# Substitutions in a nanobody directed at a bacterial flavin reductase-like protein

The surface covered by this nanobody, on a bacterial flavin reductase like domain-containing protein, was a mixture of helix, strand and loop. One helix presented arginine and tyrosine, and another offered methionine, asparagine and threonine. The strands contributed alanines and aromatic rings, while the loops carried a tryptophan, a pair of glycines and several charged side chains.

The target sequence, which may be one domain of the protein: MIKPIDLDRAYRLLNIGATTLVSAAHEGDADIMAAAWATALDLTPCKATVVIDKSHYTRKLIEKSGFFALMIPTAAIAPIVMNLGTVSKNDNPRKLEECGTCLVTLPEYDMPLLEGCAAWIVFRVVPELHNQEAYDLFIGEAVAAFADDRVFVNGRWNFEEAPDDLRTLHYVAGGHFYTIGDALEVPASA

The starting nanobody, 118 residues long: QVQLQESGGGLVQAGGSLRLSCAASGTDISDYAIGWYRQAPGKEREFVATINFTGFTSYADSVKGRFTISRDNAKNTVYLQMNSLKPEDTAVYYCAVMEVLHRRPVYWGQGTQVTVSS

Co-folded model of the target and the binder:
Amino acid sequence: MIKPIDLDRAYRLLNIGATTLVSAAHEGDADIMAAAWATALDLTPCKATVVIDKSHYTRKLIEKSGFFALMIPTAAIAPIVMNLGTVSKNDNPRKLEECGTCLVTLPEYDMPLLEGCAAWIVFRVVPELHNQEAYDLFIGEAVAAFADDRVFVNGRWNFEEAPDDLRTLHYVAGGHFYTIGDALEVPASA
Amino acid sequence: QVQLQESGGGLVQAGGSLRLSCAASGTDISDYAIGWYRQAPGKEREFVATINFTGFTSYADSVKGRFTISRDNAKNTVYLQMNSLKPEDTAVYYCAVMEVLHRRPVYWGQGTQVTVSS
């Protein structure tokens, strides 16, 4: 039965997309934040959007550097995702250590990459100042992408042969996620 | 309507202890991370402690080892146990609730005064 819901809760209907993390760095400073509202914008070249409130420390790094990474966490690190969303580097300069992150830095890129993610995509900001100012919306064009070959094989996600804790997270509210479910195959058209 | 009500403040001698409570109504705090902040006269509000849904905690360096944050979701209440109090802990203490992923609407309590005399 179709039932109305409170508009104050409507945003939660959109939370069940893939949970993401945002990584950024500038001049030796770095931060990672949790984000529920990132999505693809274009195919080739790959572009994405992500909403980052003006209050986030990570946003200051993005605005200075012109780069960010989107990272796709797995169930194995769900507590770390929650910790990263709980602490602001505005409040605690030891955020990344205290949240329990294990970080990798690639020589070509300044932002740290979080171990336990299934995918990492490095973006250059496409400057759209009105969108950034009015809607906190950032557009990025991908310049590099990486994935865990246990769950991203031949250009597609495949979780069926991997441990369950490598499944991606899909946010509900509070401390609650779904993991990505089992594959559903739609038969070829008759 | 979300409302947060702090209690348990007061006057205490240095070295003493207080336990602050923050009771929530109009929402279920199990959906939020919870924080304590404080503001001394003429100073900006500063972070004290936070706790999330899994029991992860983070503390300001100035209170680490002396203060303990905890939550009781069944009572919809968050606590701050303050031990070994010092005169520099004197402030109005506020609780806050926050969305963990992405946008962070913050609801603030009215505050409770803590005064530590030497």

Nothing here was measured at the bench, and all structures and effects on binding are computed predictions. Residues are numbered sequentially along each chain, without an antibody numbering scheme.

In the starting model, all three of the nanobody's binding loops, or CDRs, reached the target. Binder D31 in CDR1 paired with target R12, CDR2 lay along the target from M82 to V87, and CDR3 set L101 against target A34, A36, M82 and Y171. In each round, a script made one or two substitutions in the parent sequence, meaning the best design up to that point. Substitutions always refer to the binder.

Round 1. F56L/E99K was strongly disfavored by the calculation. In the parent, binder F56 rested against target N83, V87, E98 and C99, while binder E99 made a hydrogen bond to target Y11 and a salt bridge to R12. The variant could not be placed reliably on the target. A lysine facing an arginine and the loss of a broad aromatic ring were both plausible causes.

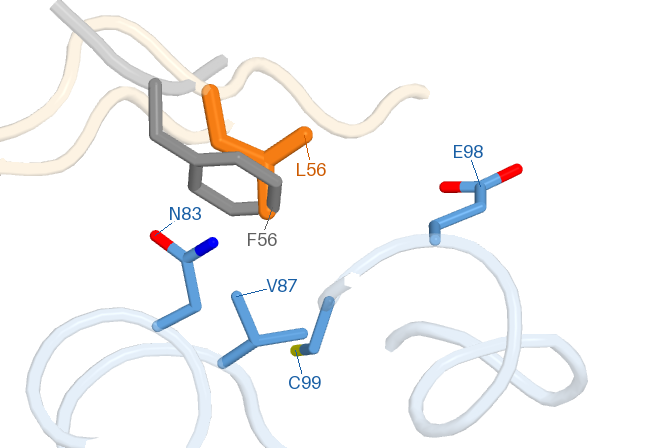
F56L beside target N83, V87, E98 and C99, with the old side chain in gray, the new one in orange and target residues in blue. Here and below, any dashes link polar atoms that lie close in one sampled model; the text goes by what most predictions agree on, which may be fewer bonds.

Round 2. T50K/L101Y was predicted to be highly deleterious. Binder T50 had leaned on target T86, and binder L101 had sat among target A34, A36, M82 and Y171. No trustworthy arrangement of the complex emerged. Both replacements were larger and may have crowded their sites, but there were no new contacts to confirm this.

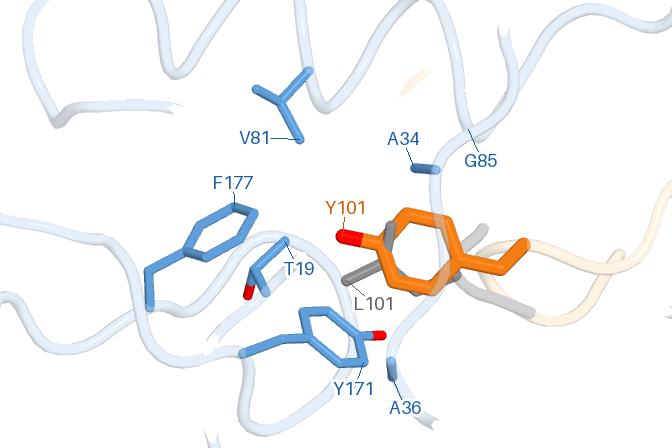
L101Y with target T19, A34, A36, V81, G85, Y171 and F177.

Round 3. F53P was superior by the score and became part of the parent sequence. The CDR2 phenylalanine had touched target M82, G174 and G175, and proline kept M82 and G174. Elsewhere, binder H102 reached target A36, while binder L101 drew away from M82. Because proline restricts the backbone, the benefit may have come from holding the loop in a suitable shape.

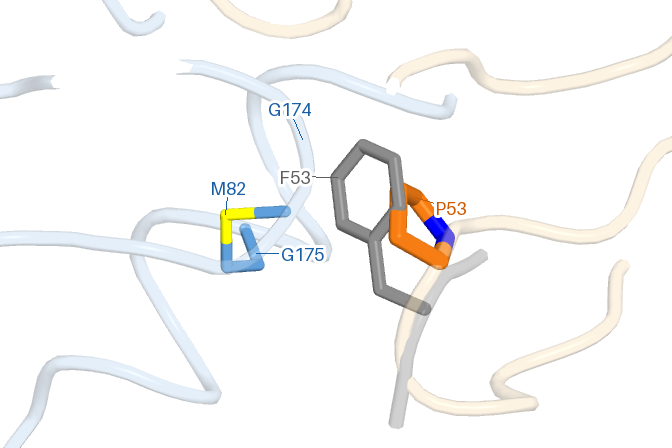
F53P next to target M82, G174 and G175.

Round 4. The calculation heavily disfavored F56G. Glycine removed the ring that had covered target N83, V87, E98 and C99, and the model no longer settled on a dependable binding position. This single substitution showed that the design relied on F56, probably for the surface it buried, although glycine may also have loosened CDR2.

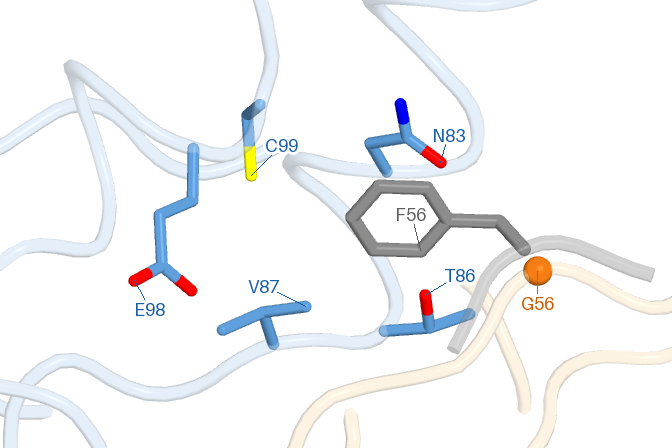
F56G with target N83, T86, V87, E98 and C99.

Round 5. S30A/T54I was predicted to be beneficial, and both substitutions were carried forward. Binder position 30 only grazed target G174, as either serine or alanine. Binder T54 had scarcely reached target G175, whereas isoleucine settled against P79 and M82, a nonpolar patch of helix suited to a hydrocarbon side chain. Binder T27 gained a hydrogen bond to target R9, and binder S58 lost one to target E98. The new packing was a plausible explanation, though neither substitution was tested alone.

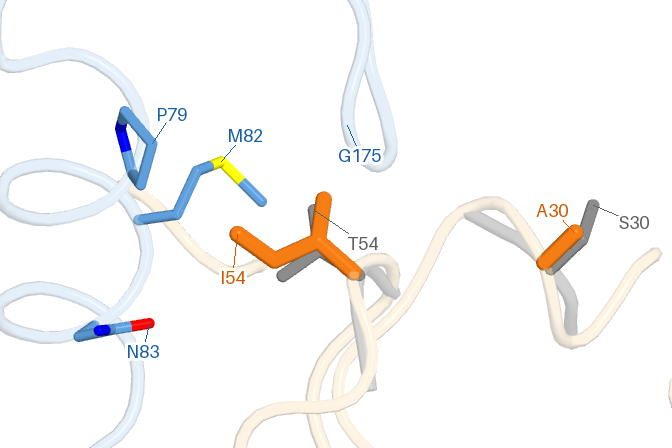
T54I and S30A, shown with target P79, M82, N83 and G175.

Round 6. F56I/V100N was far inferior to the parent by the score. Isoleucine merely brushed target N83 and T86, giving up the broad contact of the phenylalanine. In CDR3, asparagine traded valine's packing against target M82 and G85 for a hydrogen bond to T86. Binder I54 also lost target P79, while binder R104 gained a salt bridge to target D136. The new polar contacts apparently could not make up for the lost packing.

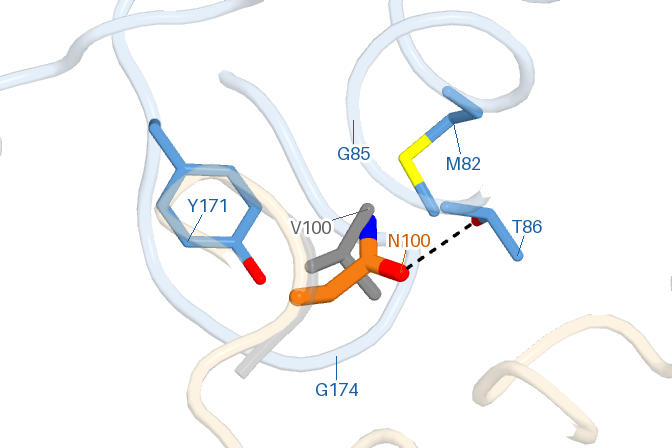
V100N among target M82, G85, T86, Y171 and G174.

Round 7. D31E was predicted to be neutral, so the parent sequence stayed as it was. Glutamate carries the same charge on a longer side chain, and it preserved both the salt bridge to target R12 and the backbone-to-backbone hydrogen bond with target G174. A salt bridge appeared between binder framework residue D61 and target R94, without a clear benefit.

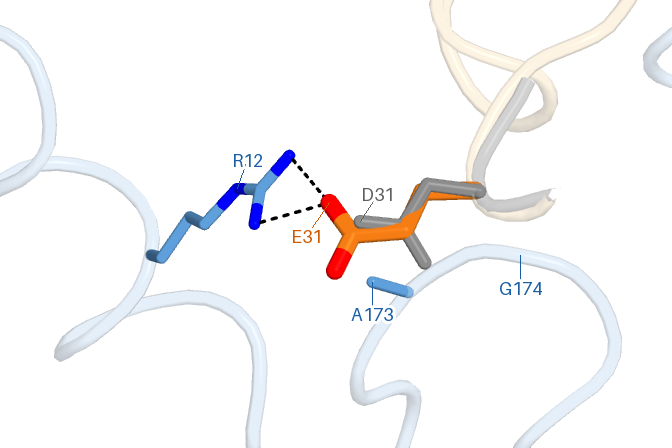
D31E beside target R12, A173 and G174.

Round 8. I54M/V100T was sharply disfavored by the calculation. Methionine lay against target G175 instead of the P79 and M82 patch that isoleucine had occupied. Threonine kept valine's contact with target M82 but lost G85, as did binder R103. Either the flexible methionine or a hydroxyl in place of a valine methyl could have spoiled the fit along this helix.

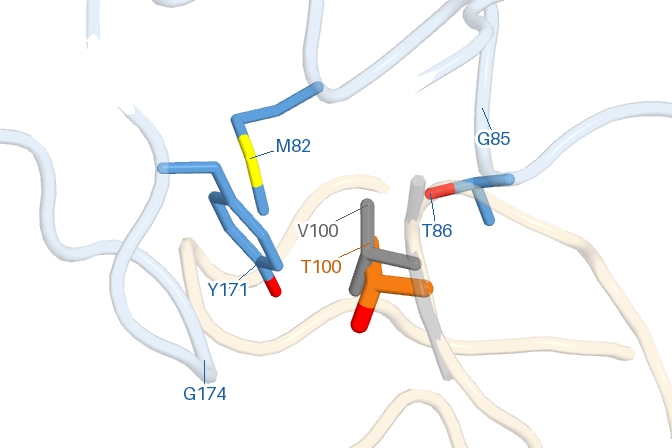
V100T with target M82, G85, T86, Y171 and G174.

Round 9. The calculation favored D31E/L101I, and the pair entered the parent sequence. Binder E31 kept its bond to target G174 and now formed salt bridges with both R9 and R12. Leucine at 101 had touched target A36 and Y171, while isoleucine met A34, A35 and Y171. Binder Y37, S58 and D61 gained polar contacts with target D91, E98 and R94, respectively. Binder Y32 lost its hydrogen bond to target R12, and binder R103 lost its packing against target T86 and its salt bridge to D91. Since D31E alone had been neutral in the same parent, L101I appeared to make the difference, by itself or together with E31. Branching nearer the backbone may have suited the target's alanine-lined strand.

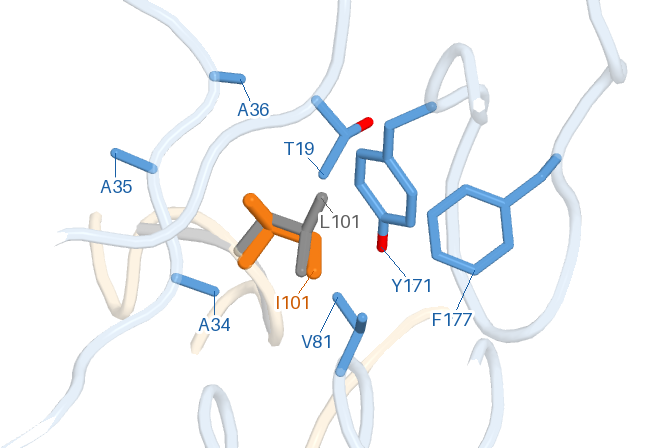
L101I among target T19, A34, A35, A36, V81, Y171 and F177.

Round 10. E31P/V100T was predicted to be severely deleterious. Proline, which has neither a charge nor a backbone amide hydrogen, touched target A173 but lost the salt bridges to R9 and R12 and the hydrogen bond to G174. Threonine shifted from valine's partners, target M82 and G85, to T86. Binder E99 and R103 lost packing as well. The missing salt bridges probably mattered, but V100T had also been part of a disfavored pair in round 8.

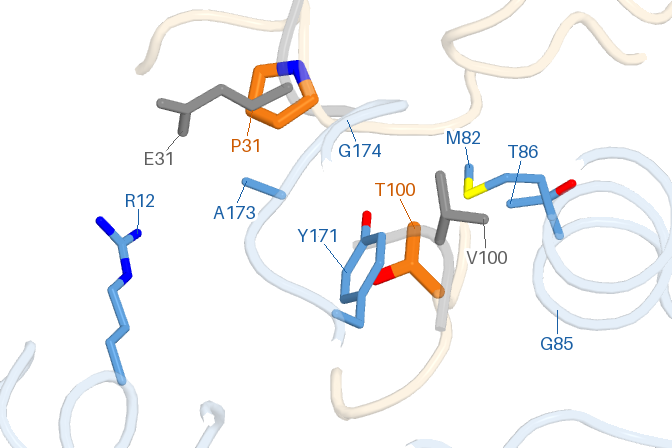
V100T and E31P with target R12, M82, G85, T86, Y171, A173 and G174.

Round 11. By the score, T50R/V100I was greatly inferior. Arginine kept threonine's contact with target T86, adding a hydrogen bond to its backbone and a salt bridge to target D91. Isoleucine lay on target G85 and T86 instead of M82 and G85. Meanwhile, binder S58 lost its bond to target E98, and binder R103 lost its hold on target G85 and the T86 backbone. The larger side chains may have made their contacts at the expense of their neighbors.

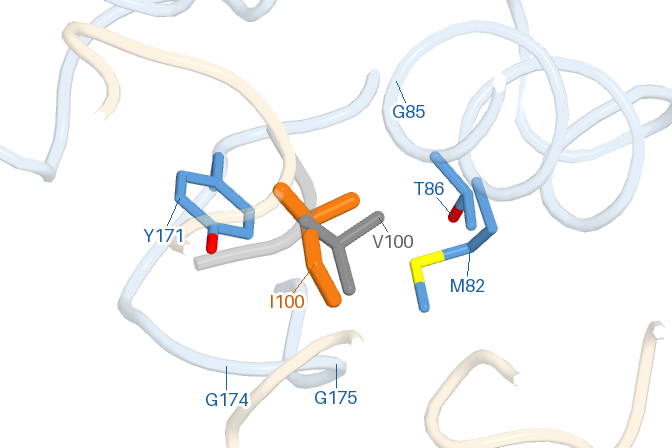
V100I near target M82, G85, T86, Y171, G174 and G175.

Round 12. T50S was disfavored by the calculation. Threonine had fitted against target T86, which serine hardly reached, and the hydrogen bond from binder S58 to target E98 disappeared. Serine retains the hydroxyl but lacks the methyl group, which suggested that this small piece of nonpolar surface was useful.

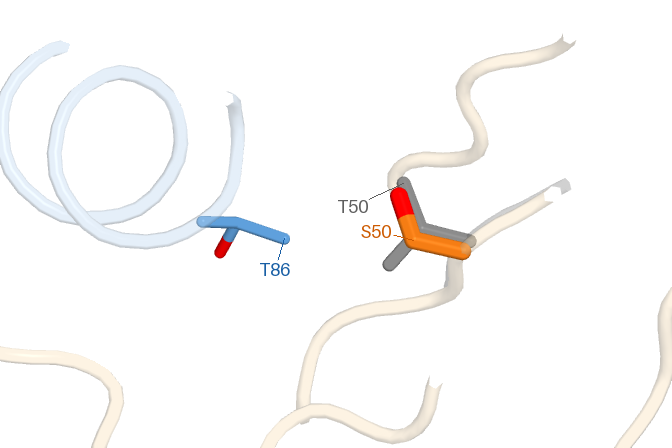
T50S opposite target T86.

Round 13. A large deleterious effect was predicted for I54S/I101V. Serine made no lasting contact where isoleucine had covered target P79 and M82. Valine at 101 retained target A34, A35 and Y171 and added A36. The contacts pointed toward the uncovered helix patch as the problem, although a cost from the smaller valine could not be excluded.

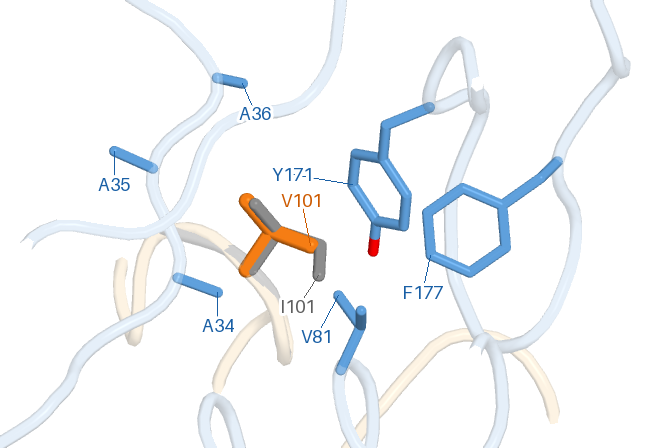
I101V with target A34, A35, A36, V81, Y171 and F177.

Round 14. P105T was about level with the parent by the score and was not kept. The CDR3 proline had only skimmed target Y11, and threonine found no consistent partner. Binder Y32 gained a hydrogen bond to target R12, while binder R103 gained a backbone hydrogen bond to target H56 and a salt bridge to D91. The result suited a position at the edge of the interface, though it left unexplained why the added contacts did not help.

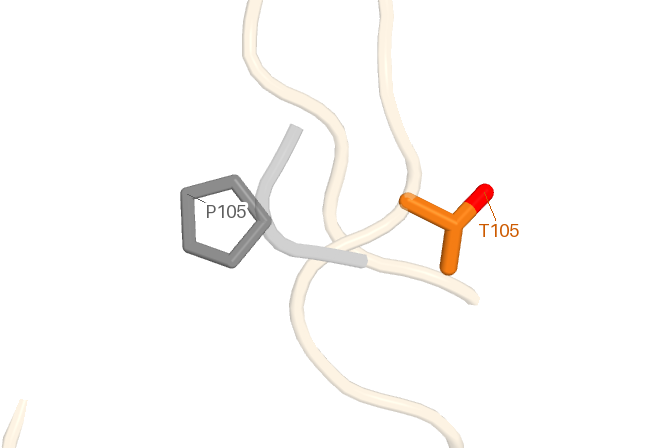
P105T, with the old binder laid onto the new pose and no target residue close enough to be drawn.

Round 15. I54L/V100P was inferior by the score. Leucine preserved the contacts with target P79 and M82, while proline kept valine's contact with M82 but lost G85. Binder I101 exchanged target A35 for M82, and binder Y37 came to rest against target D91. Proline may have shifted CDR3 and its neighbor I101, but its effect could not be separated from that of the leucine.

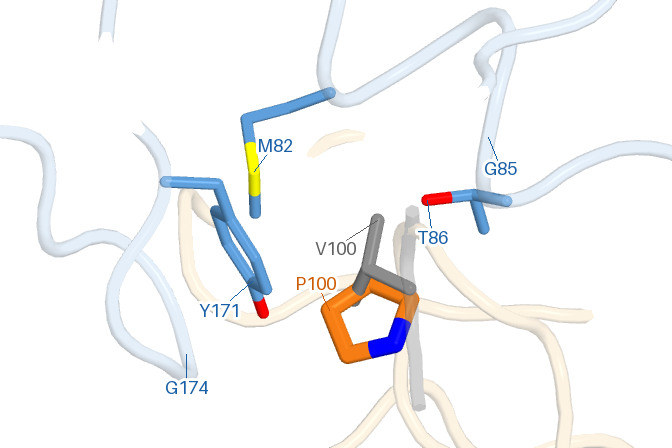
V100P beside target M82, G85, T86, Y171 and G174.

Round 16. The calculation disfavored I101F/H102A by a wide margin. Phenylalanine kept target A34 and Y171, lost A35, and extended to T19, V81, G85 and F177. Binder H102 had hydrogen-bonded to target N15 and lain against W37, whereas alanine made only glancing contact with target H56. Binder A33 gained target T86, but binder R103 lost H56 and G85. The ring at 101 may have been too bulky, or its wider reach may have failed to offset the missing histidine.

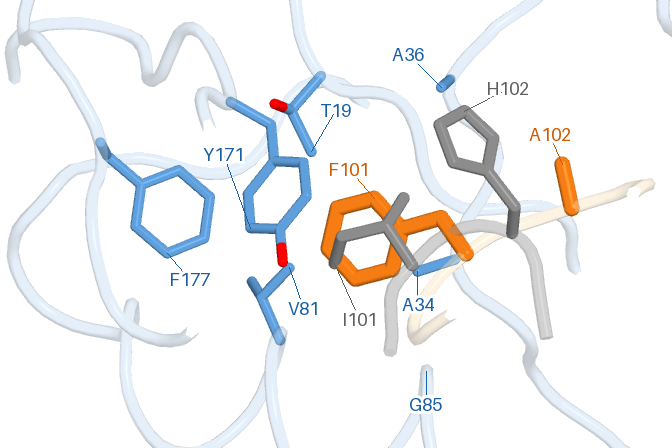
I101F and H102A with target T19, A34, A36, V81, G85, Y171 and F177.

Round 17. S58N/I101P was predicted to be strongly deleterious. Asparagine kept serine's hydrogen bond to target N92 and touched V87, but lost the bond to E98. Proline held on to target Y171 while moving from A34 and A35 to A36. Binder Y37, V100 and R103 also lost contacts with target D91, G85 and H56, respectively. Such scattered losses suggested a less snug fit overall, to which either substitution could have contributed.

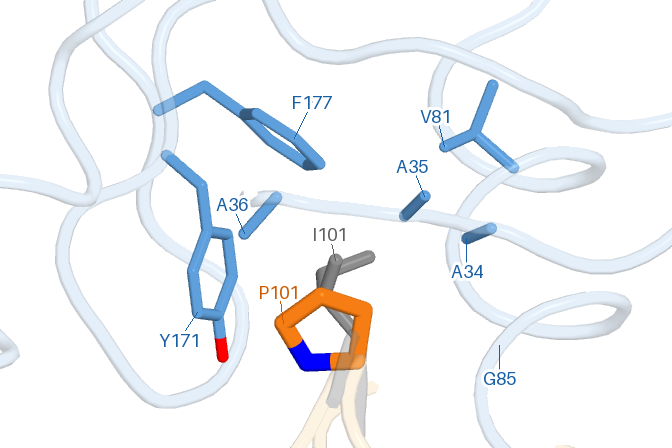
I101P among target A34, A35, A36, V81, G85, Y171 and F177.

Round 18. P53T came out far inferior by the score. Threonine stayed against target G174 and added a hydrogen bond to the backbone of G175, but lost M82. Both phenylalanine and proline had reached that methionine, so nonpolar contact there, perhaps helped by proline's rigidity, seemed to be worth more than the new hydrogen bond.

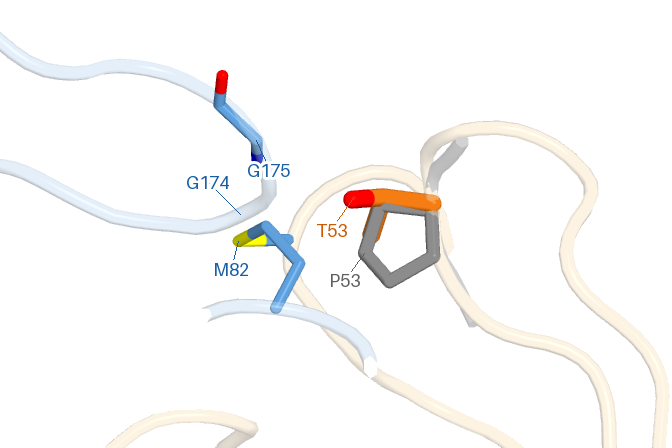
P53T next to target M82, G174 and G175.

The best design overall was the one from round 9, carrying S30A/D31E/F53P/T54I/L101I. It was far superior to the starting nanobody by the score, and its interface was predicted with confidence.

The final sequence: QVQLQESGGGLVQAGGSLRLSCAASGTDIAEYAIGWYRQAPGKEREFVATINPIGFTSYADSVKGRFTISRDNAKNTVYLQMNSLKPEDTAVYYCAVMEVIHRRPVYWGQGTQVTVSS

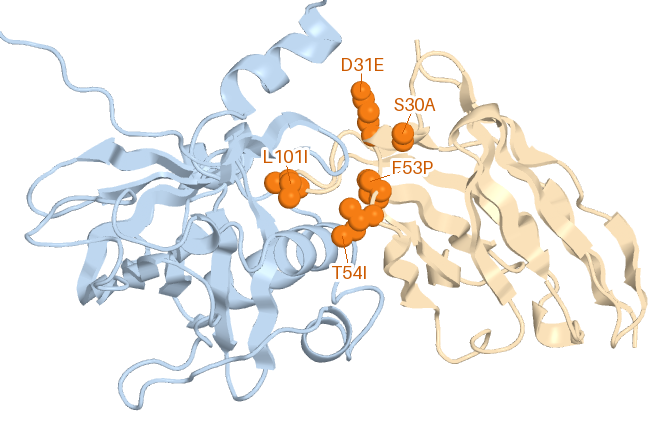
The whole final complex, with the target in pale blue, the binder in pale orange and the side chains that differ from the start as orange spheres.

Against this target, the predictions favored closely fitted, mostly nonpolar side chains along the surface from target P79 to V87. In CDR2, that meant proline at 53 against target M82, isoleucine at 54 over P79 and M82, phenylalanine at 56 across N83, V87 and E98, and threonine at 50 against T86. Single substitutions supported the choices at 50, 53 and 56. In CDR3, the favored design placed valine at 100 on target M82 and G85, isoleucine at 101 on A34, A35 and Y171, and histidine at 102 by N15 and W37. The evidence for binder positions 54, 100 and 102 was less direct, since they were only ever changed in pairs.

Around that core, the predictions favored keeping acidic side chains at binder 31 and 99, facing the target helix that bears R9 and R12, and a small hydrogen-bonding residue at binder 58, near target N92 and E98. They disfavored designs that removed or reversed those negative charges, gave up the ring at 56, placed a long basic side chain at 50, or put polar residues at 53, 54 or 100 in place of the final nonpolar ones. Designs with an aromatic ring or proline at 101 also fared poorly, though each carried a second substitution. Extra hydrogen bonds and salt bridges generally brought no predicted benefit when they came at the cost of the central packing.